# Designing an antibody Fv against a winged helix-turn-helix regulator

The starting design is an antibody Fv, modelled against a bacterial winged helix-turn-helix transcriptional regulator.

Target: MGIDHESSTPLYVQLAALLRAQIEDGTITKRLPSVKTLSQEHGVSHITAERALTTLKDAGLITPVIGKGYYVAGT

Starting design: VH: EVQLQESGPGLVQPSQSLSITCTVSGFSSPYIAAHWVRQSPGKGLEWLGVIFIDGETEYNAAFISRLSISKDNSKSQVFFKMNSLQTNDTAIYFCVRNIIGGRFYAYWGQGTLVTVSA VL: DVLMTQTPLSLPVSLGDQASISCRSSQTLLSSDGIINLEWYLQKPGQSPKLLIYKASNRFSGVPDRFSGSGSGTDFTLKISRVEAADLGVYYCFQSLQTPYTFGGGTKLEIK

Predicted complex (target, then binder):
Amino acid sequence: MGIDHESSTPLYVQLAALLRAQIEDGTITKRLPSVKTLSQEHGVSHITAERALTTLKDAGLITPVIGKGYYVAGT
Amino acid sequence: EVQLQESGPGLVQPSQSLSITCTVSGFSSPYIAAHWVRQSPGKGLEWLGVIFIDGETEYNAAFISRLSISKDNSKSQVFFKMNSLQTNDTAIYFCVRNIIGGRFYAYWGQGTLVTVSA
Amino acid sequence: DVLMTQTPLSLPVSLGDQASISCRSSQTLLSSDGIINLEWYLQKPGQSPKLLIYKASNRFSGVPDRFSGSGSGTDFTLKISRVEAADLGVYYCFQSLQTPYTFGGGTKLEIK
């Protein structure tokens, strides 16, 4: 699963779904990529990357750790 | 194969605007992100700005007052415009793209020389 | 702005020599996600820069294993174990940690 630029689904929703899938399949076990890393890897703005991470946080899948970024919840 | 090619005016007079078009090919998607970099004898390589896939831009603060980057995804083109050129803006201008899934400038255009001369 | 300082400015070598190029950043290039935001490029005369090394130590596709990058934090080194004629040109380090992204001043690898 990747980003479909021709989809009507907003980029931040697609990026959040990709990251959720990576958490669920064990590709991401602890620390998530930073906003900056997500922006560079996917060619999206920091705004889009931040919205993707906030979406996962609001869903309870990740937790911010001050000074260290986001971590998978319950680790 | 990914290719980027810049098309610019060559010669520009002081105080005029510079417009460069970057044409992108060899990608599977028409949605493009691109960085702009210039190279001059006096300052070497300078990052100027970026336009992201989502259309947001970010500019080097030294250029933000006179620089505009835009794109047309349907034509696979990125547009660079810089106002109020001076002779020290003489440089080779490159459009550059990151590798998808990476953060590195792997795809550079051949560059277009812009000379600013009275 | 992150200042990138390369040394030496010029590095004369004989073919077959080992070459070592240094790059120092004014602040750490290690981001909170553990990524080292340092790349190396080679620009041959009349050409655009070409990526050699990303994330400080990873060779880009098609780059010979005689090229190696090392370092973390603020001090970085590019080594070429056996210089070939195709390796001549100007080497740049580059930080992608924060905007404006910045290049080092370059190191010219040339024949003695």

Binder residues are labelled VH or VL and numbered sequentially along each chain. Every structure and outcome here is a computed prediction, untested by experiment.

VH CDR-H2 lies along the target's G43–S45 loop, CDR-H1 rests against target H5, and CDR-H3 meets the helix bearing target T37, Q40 and E41. VL CDR-L1 covers target P33 and S34, while CDR-L3 reaches target K36 and Q40. Each trial mutates the parent, meaning the best design so far, and is compared with it.

## VH Y31F and VH D54S

Suppose someone claims that Y31F with D54S would impair recognition of the target. Is that true? It is: predicted recognition is severely impaired.

In the parent, VH Y31 lies against target H5, and VH D54 hydrogen-bonds to target S45 and T48. The variant cannot be placed reliably. Serine may be too short to replace a carboxylate that engages both residues, though the two mutations cannot be judged separately.

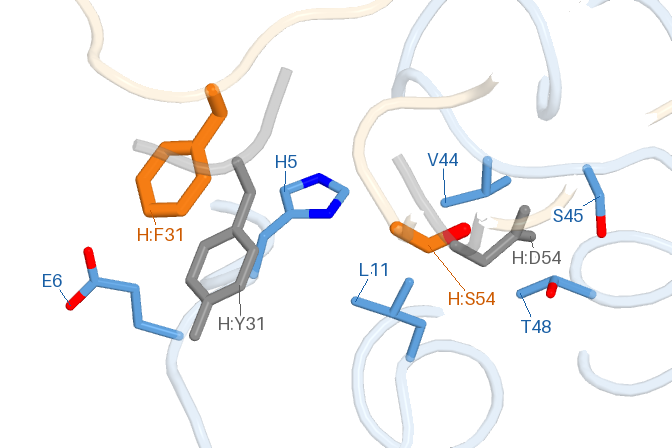
VH D54S and Y31F with target H5, S45 and T48, showing old side chains in gray, new ones in orange and target residues in blue. These views use one predicted model apiece and draw its polar contacts as dashes; only those that persist from model to model count as bonds in the text.

## VH P30Q and VH I100E

Is binding diminished in the P30Q, I100E variant? No, predicted binding is about the same, and the parent stays.

VH P30 only grazes target E6, as VH I100 does target E41. Neither replacement makes a lasting contact, so little seems to be given up or gained.

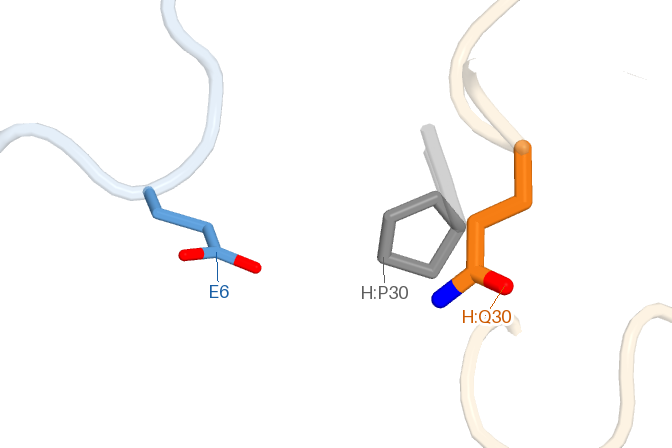
VH P30Q near target E6.

## VH Y31F and VH F52L

True or false: with Y31F and F52L, the Fv no longer binds as well as the parent. True, it is predicted to bind less well.

The parent sets VH Y31 against target H5 and the VH F52 ring across target G43, V44 and S45. The variant has no dependable pose. Glycine leaves the loop's backbone exposed, which a flat ring may cover better than leucine, but Y31F could also contribute.

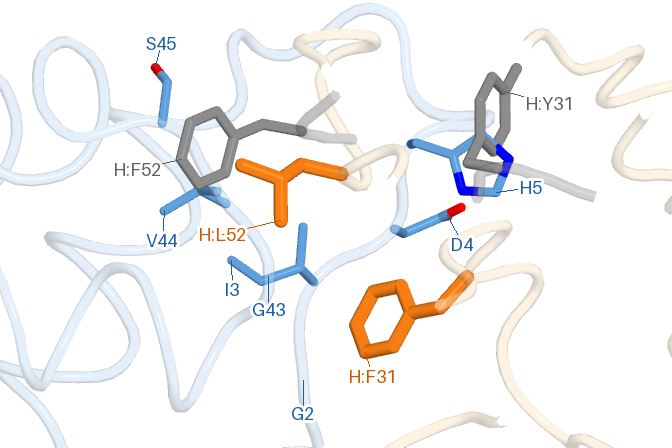
VH F52L and Y31F with target H5, G43, V44 and S45.

## VH F52M and VH I53D

Were the Fv to carry F52M and I53D, how would it fare? Likely far worse than the parent.

VH F52 covers the target's G43–S45 loop, while VH I53 touches H5 and G43 and forms a backbone hydrogen bond with G43. No convincing pose emerges for the variant. Losing the ring and introducing a charge at a nonpolar contact are both plausible costs.

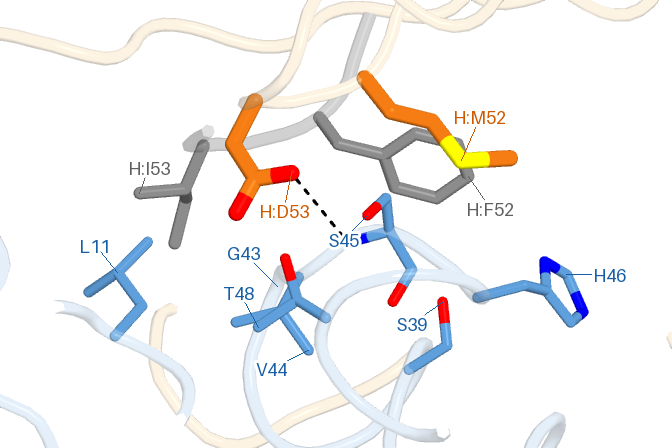
VH I53D and F52M with target L11, G43, V44 and S45.

## VH S29G and VH N98G

Is binding lost with S29G and N98G? Yes, predicted binding declines.

VH S29 rests on target H5, and VH N98 brushes target Q40. The variant's placement is uncertain. These modest contacts explain little, though two glycines might loosen the loops that present other residues.

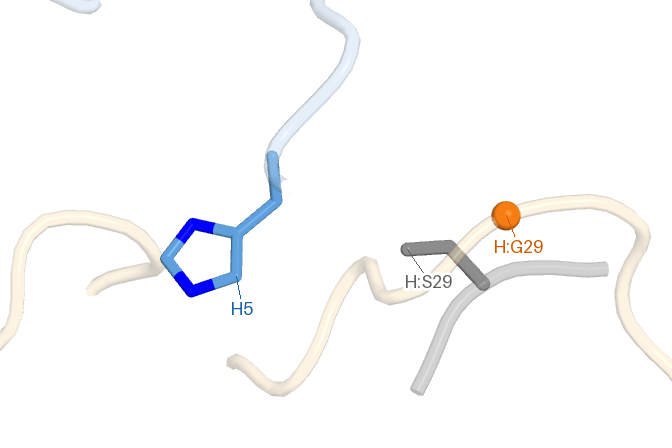
VH S29G near target H5.

## VH F52V and VL D33Q

Do F52V and D33Q sacrifice binding strength? Yes, a great deal of it, according to the prediction.

Besides removing the VH F52 ring from the G43–S45 loop, the pair replaces VL D33, which touches target P33 and hydrogen-bonds to S34 and T37. The variant finds no reliable pose. Aspartate suits hydroxyl and backbone donors near a helix's start, and the longer, neutral glutamine may fit poorly. Either mutation could be responsible.

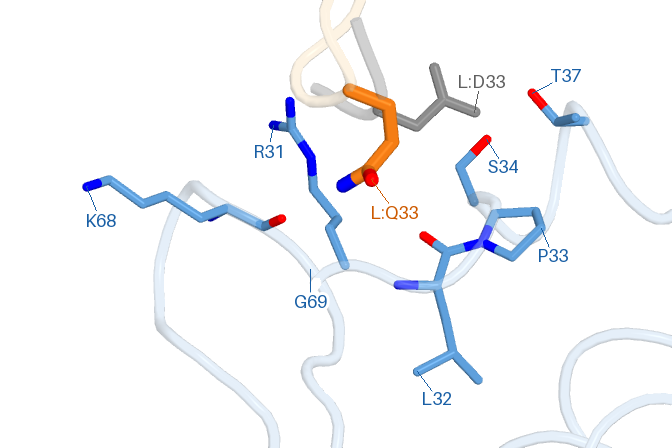
VL D33Q, laid onto the parent's pose, with target P33, S34 and T37.

## VH G102R

Is it true that G102R would impair recognition? No, predicted recognition holds steady, and the parent is kept.

VH G102 skims target Q40 and E41. Arginine makes a backbone-to-backbone hydrogen bond with E41, but no salt bridge appears, so its charge seems to go unused.

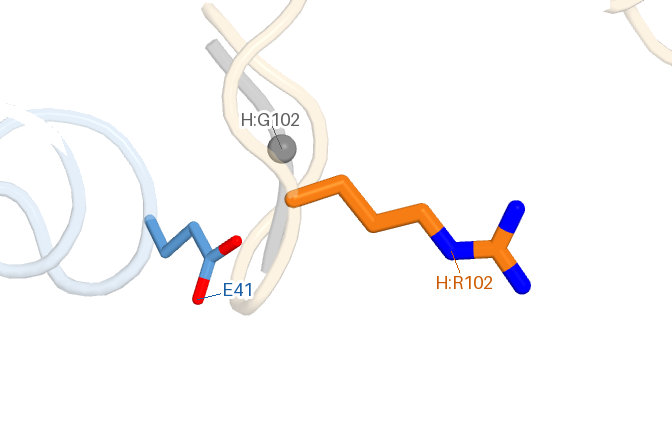
VH G102R beside target E41.

## VH Y31F and VH R103T

Is binding diminished with Y31F and R103T? No, it is predicted to be enhanced, and this variant becomes the parent.

VH R103 hydrogen-bonds to target T37 and Q40, whereas threonine simply nestles against Q40. VH F31 touches target H5 more lightly than tyrosine does. Elsewhere, VH A33 gains contact with G43, and VL S96 loses its bond to K36. A compact, neutral residue may suit this lysine-bearing helix better, although the gain belongs to the pair.

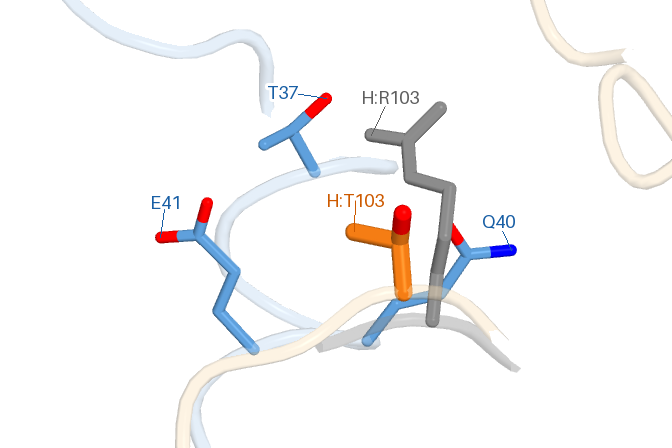
VH R103T with target T37, Q40 and E41.

## VH N98R

True or false: with N98R, the Fv binds less well than the parent. False, it is expected to bind about as well, and the parent stands.

In this parent, VH N98 hydrogen-bonds to the backbone of target Q40, a residue arginine hardly reaches. VH I100 gains a backbone bond to Q40, while VH G101 loses its bond to E41 and VH T103 its contact with Q40. The changes appear to cancel.

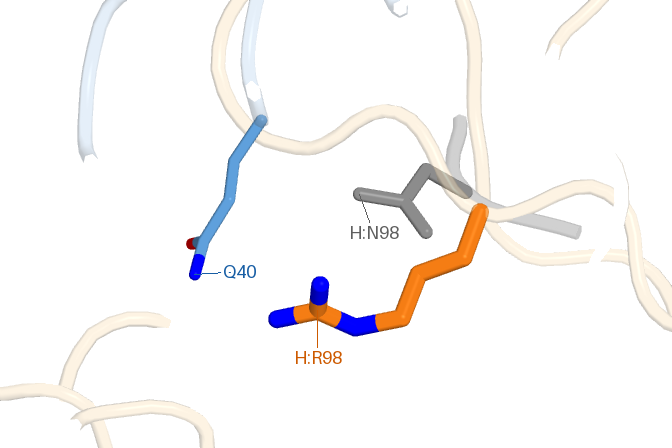
VH N98R near target Q40.

## VH G102Q

How would the Fv fare with G102Q? Likely better than the parent, which it replaces.

Glycine and glutamine both merely brush target Q40 and E41, so the contacts do not explain the gain. Nor is replacing glycine sufficient, since arginine brings no gain in an earlier parent.

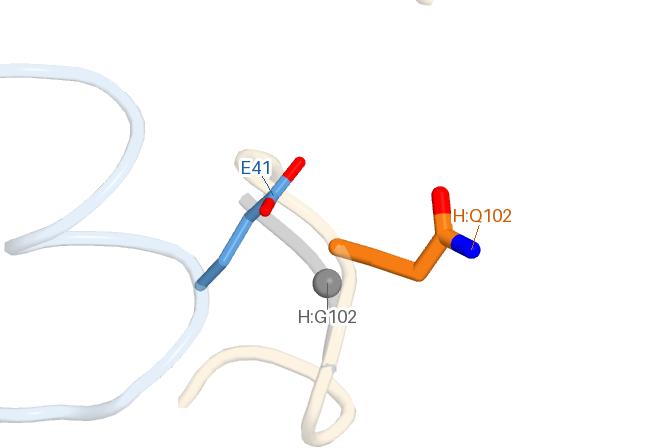
VH G102Q beside target E41.

## VH F52Y and VH T103R

Is binding lost with F52Y and T103R? Yes, predicted binding falls sharply.

VH Y52 covers the same three loop residues as phenylalanine. Where VH T103 only touches target Q40, arginine restores hydrogen bonds to T37 and Q40 but brings its positive charge close to target K36. Repulsion may outweigh those bonds, though this pair does not isolate it.

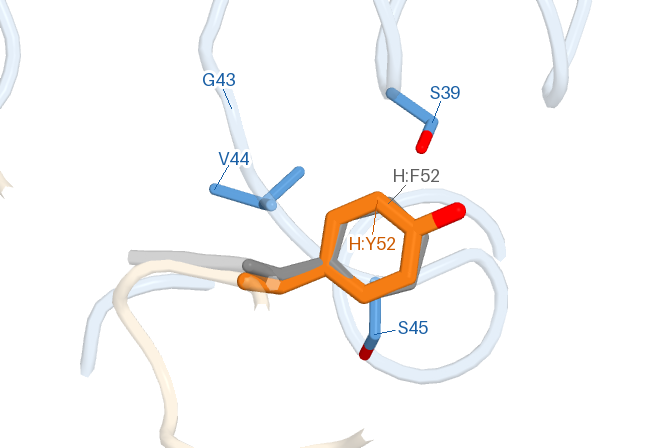
VH F52Y with target G43, V44 and S45.

## VH D54S and VL N37I

Do D54S and N37I sacrifice binding strength? Yes, the modelled strength drops.

VH S54 gives up aspartate's bonds to target S45 and T48 and turns to G43 and V44, while VH E56 picks up bonds to S45. VL N37 hydrogen-bonds to target K36, which isoleucine's side chain cannot do, and that contact disappears. Contacts with E41, T37 and K68 also go. The rearrangement apparently fails to compensate for losses on both chains.

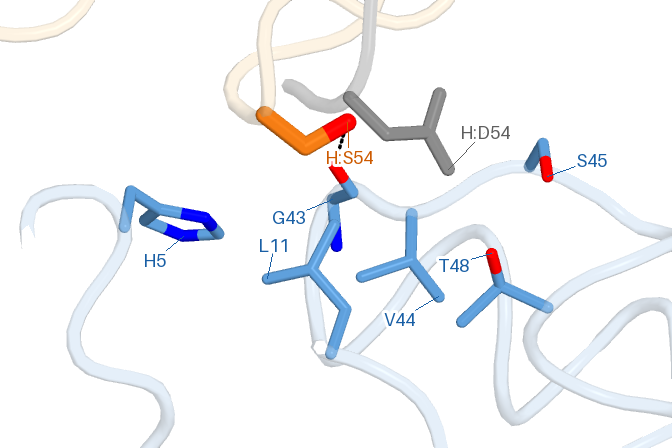
VH D54S with target G43, V44, S45 and T48.

## VH F31W and VL S96E

Would it be true to say that F31W with S96E impairs recognition? Yes, predicted recognition is poorer.

VH F31 now lies against target H5 and E6, but tryptophan holds no lasting contact, perhaps because of its bulk. VL E96 keeps serine's backbone bond to target Q40 and adds a side-chain bond. That extra bond does not rescue the pair.

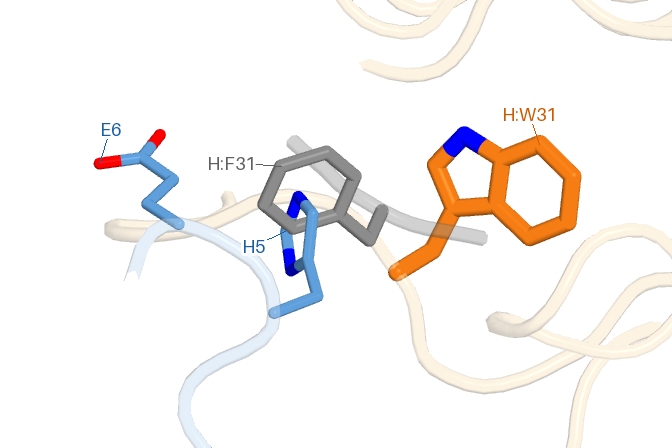
VH F31W near target H5 and E6.

## VH F52Y and VH I100Y

Is binding diminished with F52Y and I100Y? No, predicted binding is enhanced, making this the new parent.

VH Y52 again preserves the ring's contacts with G43–S45. VH I100 scarcely meets target E41, whereas tyrosine reaches G2 and H42 and hydrogen-bonds to H42. Its ring and hydroxyl plausibly supply the gain, though neither mutation is tried alone. Tyrosine at VH 52 is evidently acceptable here, which strengthens the suspicion of T103R in the earlier pairing.

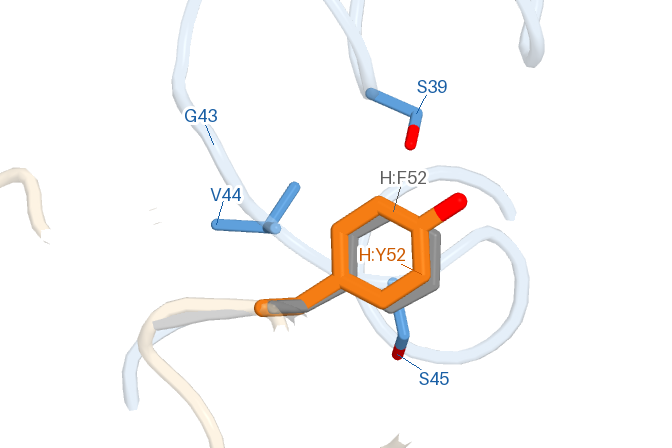
VH F52Y against target G43, V44 and S45.

## VH P30T and VH F104Y

True or false: with P30T and F104Y, the Fv no longer matches the parent's binding. False, it is predicted to bind better, and both mutations are kept.

Neither position holds a steady contact with the target, before or after. VH I32 gains contacts with target H42 and G43 as VH A33 leaves G43, suggesting an indirect effect through loop shape.

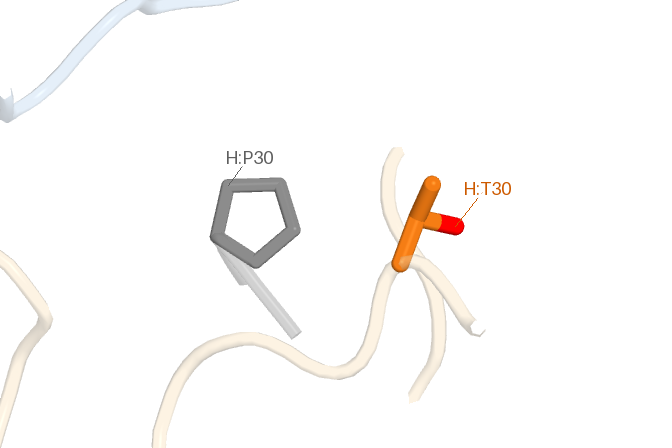
VH P30T, with the parent laid onto the new pose and no target residue close enough to draw.

## What this target wants from a binder

The best design carries VH P30T, Y31F, F52Y, I100Y, G102Q, R103T and F104Y, with VL unchanged. It is predicted to bind far better than the start, with a confidently modelled interface.

Final design: VH: EVQLQESGPGLVQPSQSLSITCTVSGFSSTFIAAHWVRQSPGKGLEWLGVIYIDGETEYNAAFISRLSISKDNSKSQVFFKMNSLQTNDTAIYFCVRNIYGQTYYAYWGQGTLVTVSA VL: DVLMTQTPLSLPVSLGDQASISCRSSQTLLSSDGIINLEWYLQKPGQSPKLLIYKASNRFSGVPDRFSGSGSGTDFTLKISRVEAADLGVYYCFQSLQTPYTFGGGTKLEIK

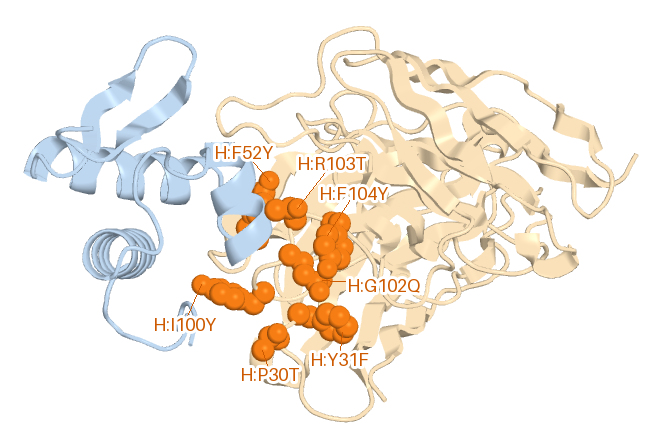
The final complex, with the target pale blue, the binder pale orange and side chains that differ from the start as orange spheres.

On the target's G43–S45 loop, the predictions favor an aromatic ring at VH 52, a nonpolar isoleucine at VH 53, and aspartate at VH 54 to bond with S45 and T48. Along the preceding helix, they favor tyrosine at VH 100 against H42, neutral glutamine at VH 102 and compact threonine at VH 103. VH N98, VH Y105 and VL S96 hydrogen-bond to target Q40. Short polar side chains hold the other end, with VL D33 on target S34 and T37, and VL N37 on K36.

The predictions disfavor nonaromatic residues at VH 52, tryptophan at VH 31, positive charge near target K36, and replacing either anchoring aspartate. These preferences mostly come from paired mutations, so individual attributions remain inferences.